The target is a response regulator receiver domain-containing protein from Algoriphagus.

Target sequence: MSDTKKILVGEDSSVIINLTKSVLAFENYQMKAARNGKQVLDMLDKEDFDLILMDISMPVMDGALCTQEIRKLEDEKKSKIPIIAISGNVHNYTMDELRKFGFDDFIQKPLDFDKVLATVKKHLN

Starting antibody Fv (each chain numbered sequentially; H: marks heavy-chain residues, L: light-chain residues, and target residues have no prefix): VH: EVQLQESGPGLVKPGGSLSLSCAASGFTFSDYWMSWVRQTPERGLEWVAYIRVSGETRYAPSTVKGRFTVSRDNAKNTLYLQMNSLTSEDTAVYYCAARPSQQPTVREYWGQGTLVTVSS VL: DIQMTQSPASLSASVGDRVTITCRASENVDNILAWYQQKPGKSPKLLVYNANTLEEGVPSRFSGSGSGTDFSLTISSLQPEDFATYYCQHGKGGPFTFGSGTKLEIK

The two are predicted to dock like this:
């Protein structure tokens, strides 16, 4: 019943998951975590989310492949969800390459918490 | 080597104003969110305000109710708290604290506190 | 405001004892809960954040647990330097309310 924004985080590091959860909580954003791209897809099938923070480098199914699969979903509410890339090697990609994967924005590691909050706010309706 | 030093103790009459400062050294000030926390024996620890590196602020709404303003000067590595319309209930030890705003830093720093007394 | 209820208010124990103190939130705070230690005349020191994650340099005899509304801090083998007051604090939205504290005295 609340307007609380719900964010799905695809990230395999428990340290980064916990830090991200704490940062998002400052703005009262609700968070759930998935540890690989398959888990991201499974959670999207079961629940609604307002935004995804997606680490590109994850085991099993990486974040770029996961994002491409999300953009193929027939449910437009889910296939058009804002997806923000997170990577320690974002400088290895052009913006055109990131957009071709289906990402709407990016955040480079190590995480700057003000940049995380600003980027999330920018893409939330 | 890390230091947070609040301004010296202050005595102020009810209805008065006081400005606190917190000087930081030994770390990169602009990488930290800063906060004020106060403490009394009766009420314990009470969060007052924080200010992000960006300058965005948040206040304890029921406690300060528009009377306090937090600010920071990143060039001077200094945190400020302007307190107006003080009452005896604002008497407390005031701490400044620094919380990391970037990974991998997780260490939190606190000053030693400064006493503010609001008394006639 | 989310109220934080700590118990007990004070506790006496011997060196080597296992000690547990508790904190209850009036609303769900997920796992966004911290524990602080404060020794007389000193400022608070962060021990645990996100309910169960130890701050760097904190001895492994400290552990935190819980989620939602019920949390605890455990010291598995009490040491003389653990004499202090312990506070919990939630970090979910504002205000970031502290508990009332638990004073731990060592016999």
């Amino acid at each position: 019943m609340s307007d609380t924004k719900k964010i799905l985080v695809g990230e395999d590091s428990s340290v980064i998951i916990n830090l991200t959860k704490s940062v998002l909580a400052f703005e009262n954003y609700q968070m759930k975590a998935a540890r690989n791209g398959k888990q991201v897809l499974d959670m999207l099938d079961k629940e609604d989310f307002d935004l995804i923070l997606m680490d590109i480098s994850m085991p099993v199914m990486d974040g770029a492949l996961c994002t491409q699969e999300i953009r193929k979903l027939e449910d437009e509410k889910k296939s058009k969800i804002p997806i923000i890339a997170i990577s320690g090697n974002v400088h290895n990609y052009t913006m055109d390459e990131l957009r071709k994967f289906g990402f709407d924005d990016f955040i480079q590691k190590p995480l700057d918490f003000d940049k995380v909050l600003a980027t999330v706010k920018k893409h939330l309706n | 080597e890390v230091q947070l030093q609040e301004s010296g103790p202050g005595l102020v009459k009810p209805g008065g104003s006081l400005s606190l400062s917190c000087a930081a050294s030994g770390f990169t000030f602009s990488d930290y969110w800063m906060s004020w926390v106060r403490q009394t024996p009766e009420r314990g620890l009470e969060w007052v305000a924080y200010i992000r590196v960006s300058g965005e602020t948040r206040y304890a709404p029921s406690t300060v109710k528009g009377r306090f303003t937090v600010s920071r000067d990143n060039a001077k590595n200094t945190l400020y708290l302007q307190m107006n319309s003080l009452t005896s209930e604002d008497t407390a030890v005031y701490y400044c604290a620094a919380r990391p705003s970037q990974q991998p830093t997780v260490r939190e720093y606190w000053g030693q506190g400064t006493l503010v007394t609001v008394s006639s | 405001d989310i109220q934080m209820t700590q118990s007990p208010a004070s506790l006496s124990a011997s060196v080597g004892d296992r000690v547990t103190i508790t904190c209850r939130a009036s609303e769900n705070v997920d796992n966004i809960l911290a524990w602080y230690q404060q020794k007389p005349g000193k400022s608070p020191k962060l021990l645990v954040y996100n309910a169960n994650t130890l701050e760097e340099g904190v001895p492994s005899r400290f552990s935190g647990s819980g989620s939602g509304t019920d949390f605890s801090l455990t010291i598995s083998s009490l040491q003389p330097e653990d004499f202090a007051t312990y506070y919990c604090q939630h970090g979910k939205g504002g205000p970031f309310t502290f508990g009332s504290g638990t004073k731990l005295e060592i016999k």

All structures and outcomes here are computed rather than measured, with each change judged from its predicted interface.

## Mutant 1

Problem: How does L:F96M, in CDR-L3, compare with the starting design, our first template?

Solution: It underperforms in silico. L:Phe96 rests against the target's Phe26, whereas the mutant cannot be placed reliably. Flexible methionine is probably a poor substitute for a flat ring beside another aromatic.

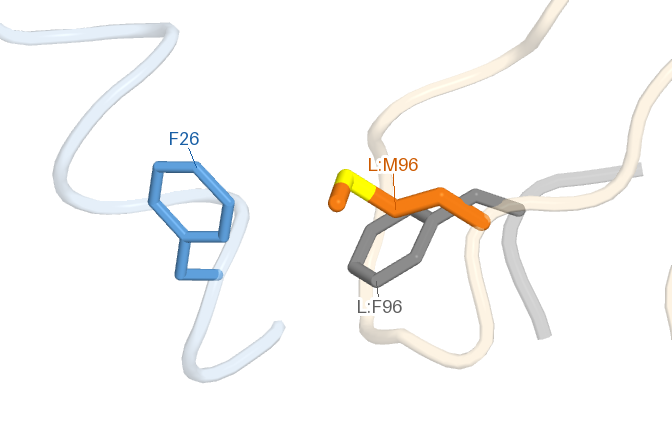
L:F96M beside Phe26, with the old side chain gray, the new one orange and target residues blue. Throughout, dashed lines are the polar contacts of just the one model drawn; the text counts only contacts that most of the models share.

## Mutant 2

Problem: What does H:P100L do in CDR-H3?

Solution: Predicted affinity is far lower. H:Pro100 only grazes Phe113, so lost contact hardly explains why the binding mode becomes uncertain. Proline's rigidity may shape the stretch that follows, where H:Ser101 and H:Gln103 hydrogen-bond to the target's backbone.

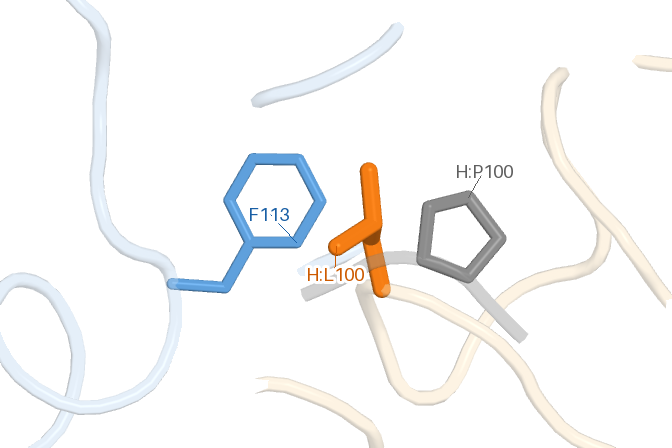
H:P100L near Phe113, with the mutant laid onto the template's pose.

## Mutant 3

Problem: How does H:R58K + H:S101Y, spanning CDR-H2 and CDR-H3, fare?

Solution: The pair is predicted to be harmful. In the template, H:Arg58 forms a salt bridge with Glu27 and hydrogen-bonds to Phe26's backbone, while H:Ser101 pairs backbone to backbone with Phe113. The mutant has no dependable pose. Lysine offers fewer hydrogen bonds and tyrosine may crowd the pairing, but their effects cannot be separated.

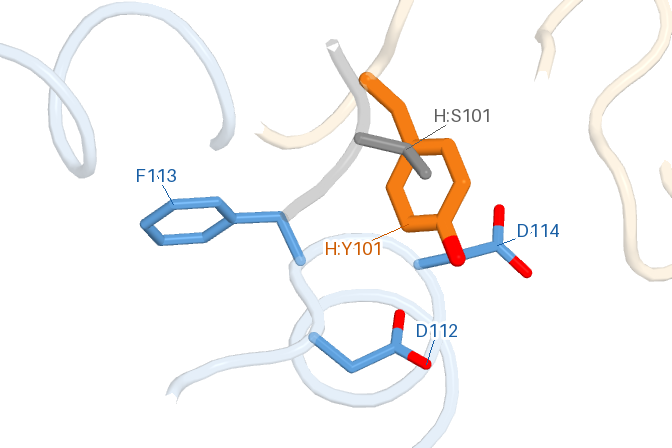
H:S101Y with Asp112, Phe113 and Asp114.

## Mutant 4

Problem: What follows from H:Q103F + L:F96S, one change in each CDR3?

Solution: The mutant underperforms badly in silico, and its placement is unclear. H:Gln103 normally lies against Leu111 and bonds to its backbone through both main chain and side chain. Phenylalanine cannot make the side-chain bond, and serine removes the ring that meets Phe26. Either could contribute.

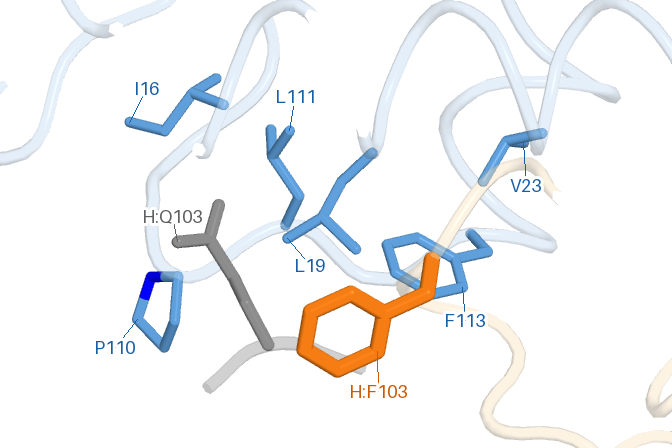
H:Q103F laid onto the template's pose, with Ile16, Leu19, Val23, Pro110, Leu111 and Phe113.

## Mutant 5

Problem: What is the effect of H:R52V in CDR-H2?

Solution: Predicted affinity falls steeply, and no trustworthy pose emerges. H:Arg52 makes salt bridges to both Glu27 and Asp114 while leaning on Leu117. Short, neutral valine cannot span these acids, which suggests that reach and positive charge matter here.

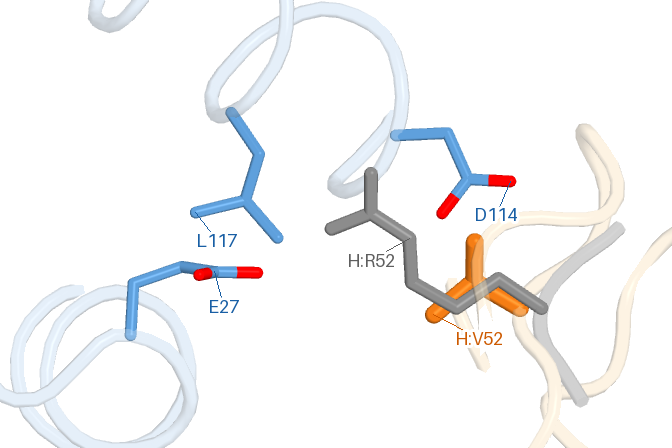
H:R52V with Glu27, Asp114 and Leu117.

## Mutant 6

Problem: How does L:N31G, in CDR-L1, affect the design?

Solution: It outperforms the template in silico. L:Asn31 touches and hydrogen-bonds to Lys21. Glycine keeps no steady contact, but neighbouring L:Asp30 gains a backbone hydrogen bond to that lysine. A more pliable loop may settle better against the helix. This mutant becomes the template.

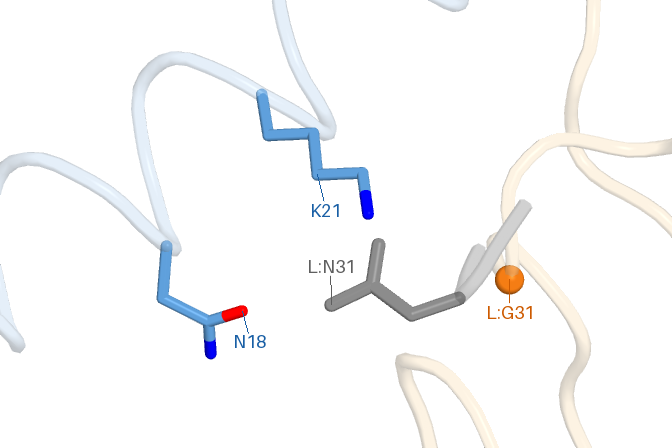
L:N31G with Asn18 and Lys21.

## Mutant 7

Problem: What happens with H:V53N in CDR-H2?

Solution: It is predicted to be harmless, with no clear gain. The backbone hydrogen bond from H:Val53 to Asp114 gives way to glancing contacts with Asp112 and Asp114, so that bond seems dispensable. The template keeps valine.

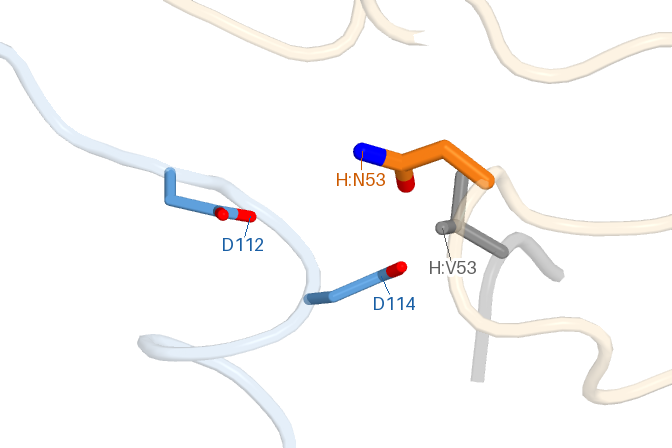
H:V53N with Asp112 and Asp114.

## Mutant 8

Problem: How does H:S54D + H:R99I + L:F96M, across CDR-H2, CDR-H3 and CDR-L3, compare?

Solution: Predicted affinity is lower. H:Ser54's backbone bond to Asp114 is replaced by an aspartate close to a like charge. H:Ile99 loses the arginine's hydrogen bond to Ser22, and L:Met96 makes no lasting contact with Phe26. L:Asn50 now bonds to Ser22 and L:Pro95 meets Phe26, apparently without compensating. Repulsion is plausible, but L:F96M already underperforms alone.

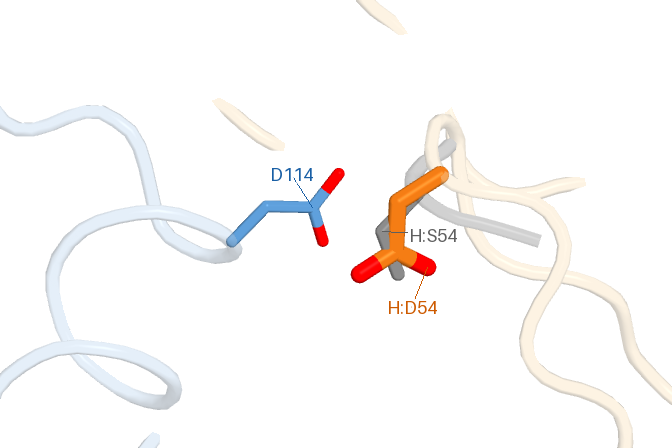
H:S54D beside Asp114.

## Mutant 9

Problem: What comes of H:R58Y + L:I32V, in CDR-H2 and CDR-L1?

Solution: The combination is predicted to be helpful. H:Tyr58 gives up the salt bridge and the bond to Phe26's backbone, but lies against Phe26 and Glu27 and hydrogen-bonds to the latter. The smaller L:Val32 still covers Lys21, Ser22 and Ala25, while L:Asn50 gains packing and L:Thr53 a hydrogen bond at Asn18. Tyrosine's ring and hydroxyl may suit this mixed aromatic and acidic patch, though neither change is tested alone. Both enter the template.

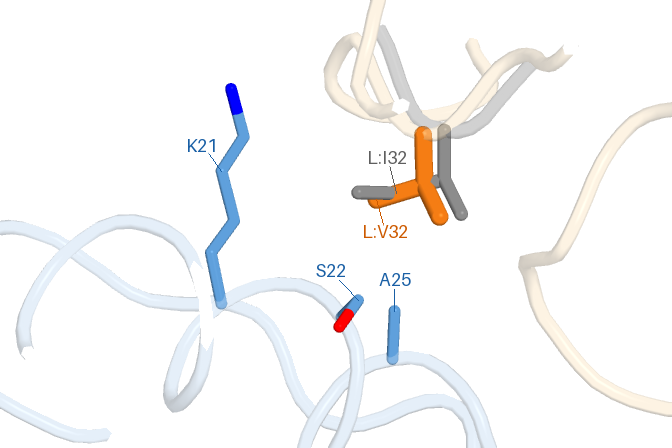
L:I32V with Lys21, Ser22 and Ala25.

## Mutant 10

Problem: What does L:G31P + L:Y49F, in CDR-L1 and the framework, do?

Solution: It underperforms by a wide margin in silico. L:Gly31 and L:Tyr49 merely brush Lys21 and Asn18, respectively, so their contacts say little about why the model loses confidence in the pose. Proline may distort a loop that favors glycine, although the missing tyrosine hydroxyl could also matter.

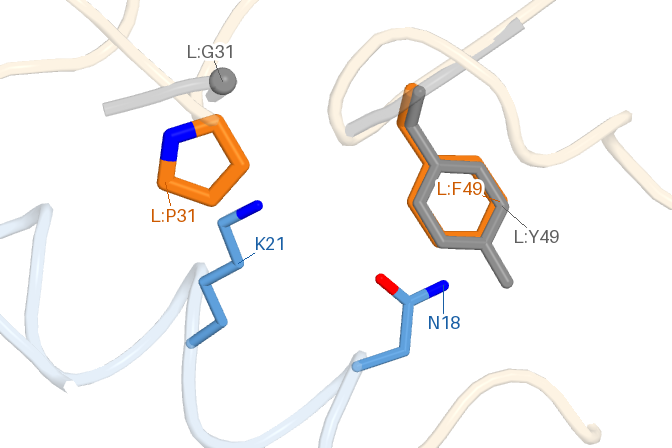
L:G31P + L:Y49F laid onto the template's pose, with Asn18 and Lys21.

## Mutant 11

Problem: How does H:V106G, in CDR-H3, fare?

Solution: The change is predicted to be harmful. Neither residue contacts the target consistently, yet the interface shifts. H:Ser101 gains a hydrogen bond to Asp112 and H:Pro104 reaches Val23 and Phe113, while H:Tyr50 and H:Tyr58 leave Phe26 and H:Gln102 leaves Asp112. Valine may brace the loop from behind.

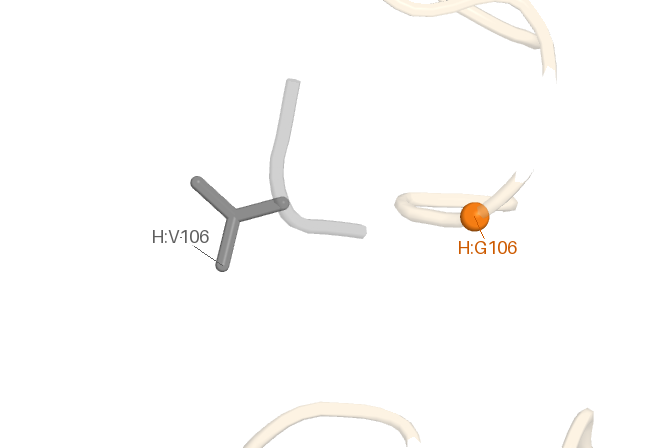
H:V106G with the template laid onto the mutant's pose and no target residue near enough to draw.

## Mutant 12

Problem: What results from H:Q102K + L:G91R + L:G93F, in the two CDR3 loops?

Solution: The trio underperforms in silico. H:Lys102 lies against Asp112 as glutamine does, without forming a salt bridge. L:Gly91 skims Ala25 and Phe26, and arginine skims only Ala25. L:Phe93 retains the backbone bond to Ala25 and adds packing on Phe26, Glu27 and Asn28, but L:Lys92 loses Asn28. These contacts identify no single cause.

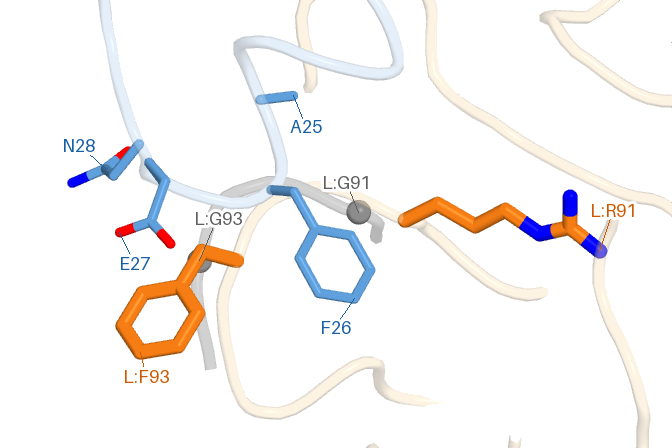
L:G91R + L:G93F with Ala25, Phe26, Glu27 and Asn28.

## Mutant 13

Problem: What is the effect of L:K92R in CDR-L3?

Solution: Predicted affinity is about the same. Arginine preserves lysine's contact with Asn28 and adds hydrogen bonds to the backbones of Asn28 and Tyr29, while H:Gln102 loses its packing on Asp112. The gains and the loss may cancel. Lysine stays in the template.

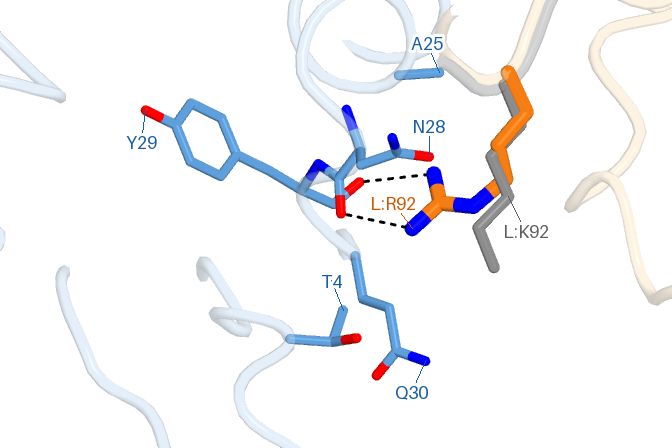
L:K92R with Thr4, Ala25, Asn28, Tyr29 and Gln30.

## Mutant 14

Problem: How does H:E56V + H:P104A + L:G91M, across CDR-H2, CDR-H3 and CDR-L3, compare?

Solution: Predicted affinity is higher. H:Val56 makes no steady contact but removes a negative charge near Glu27. L:Met91 packs against Phe26, which glycine only skims, and position H:104 has no stable contact before or after. Elsewhere, H:Arg52 gains packing and H:Ser54 another hydrogen bond at Asp114, H:Arg99 meets Phe26, and H:Thr105 leaves Phe113. Less repulsion and fuller burial of Phe26 are plausible reasons, but the credit cannot be divided. All three changes are kept.

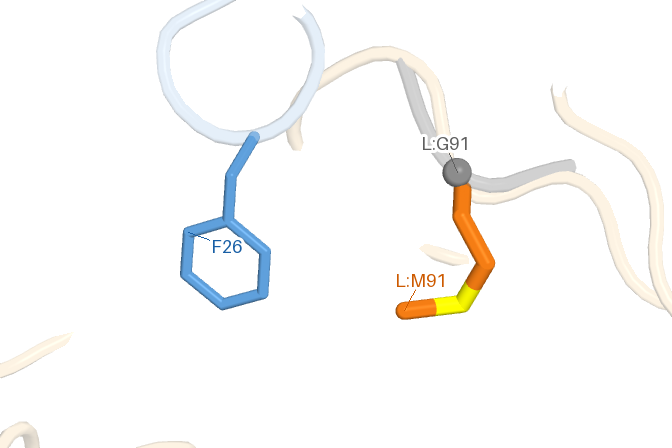
L:G91M beside Phe26.

## What the target wants

Mutant 14 is the best design overall and far outperforms the start in silico, with a confidently modelled interface. It carries H:E56V + H:R58Y + H:P104A + L:N31G + L:I32V + L:G91M.

Final sequence: VH: EVQLQESGPGLVKPGGSLSLSCAASGFTFSDYWMSWVRQTPERGLEWVAYIRVSGVTYYAPSTVKGRFTVSRDNAKNTLYLQMNSLTSEDTAVYYCAARPSQQATVREYWGQGTLVTVSS VL: DIQMTQSPASLSASVGDRVTITCRASENVDGVLAWYQQKPGKSPKLLVYNANTLEEGVPSRFSGSGSGTDFSLTISSLQPEDFATYYCQHMKGGPFTFGSGTKLEIK

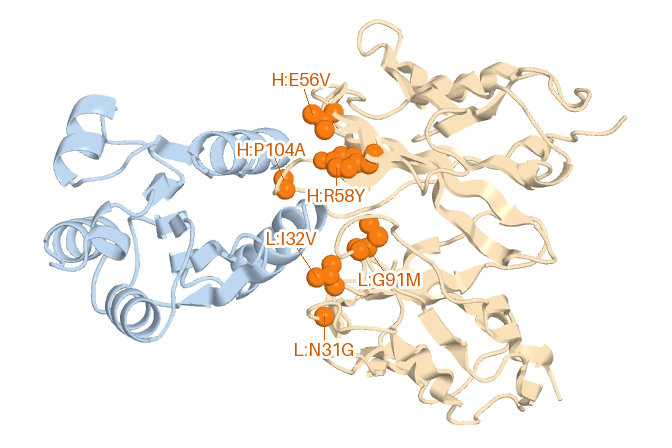
The final complex, with the target pale blue, the binder pale orange and side chains that differ from the start as orange spheres.

The predictions favor surrounding Phe26 with aromatic and other nonpolar surfaces, supplied by H:Trp33, H:Tyr50, H:Tyr58, L:Met91 and L:Phe96. At L:96, both methionine and serine appear only in underperforming mutants.

For the acids Glu27 and Asp114, they favor a long, positive side chain, H:Arg52, supported by neutral hydrogen-bond donors at H:Trp33, H:Ser54 and H:Tyr58. Acidic residues at H:54 and H:56 look best avoided, though that evidence comes from combined changes.

Backbone hydrogen bonds join H:Ser101 to Phe113, H:Gln103 to Leu111 and L:Gly93 to Ala25, and mutants with aromatics at these binder positions underperform in combination with other changes. Beside the helix bearing Lys21, the predictions favor glycine at L:31 and accommodate a compact hydrophobic residue at L:32. Positions H:53 and L:92 tolerate the substitutions tried, whereas H:Pro100 and H:Val106 are best retained despite making little contact, probably because they shape CDR-H3.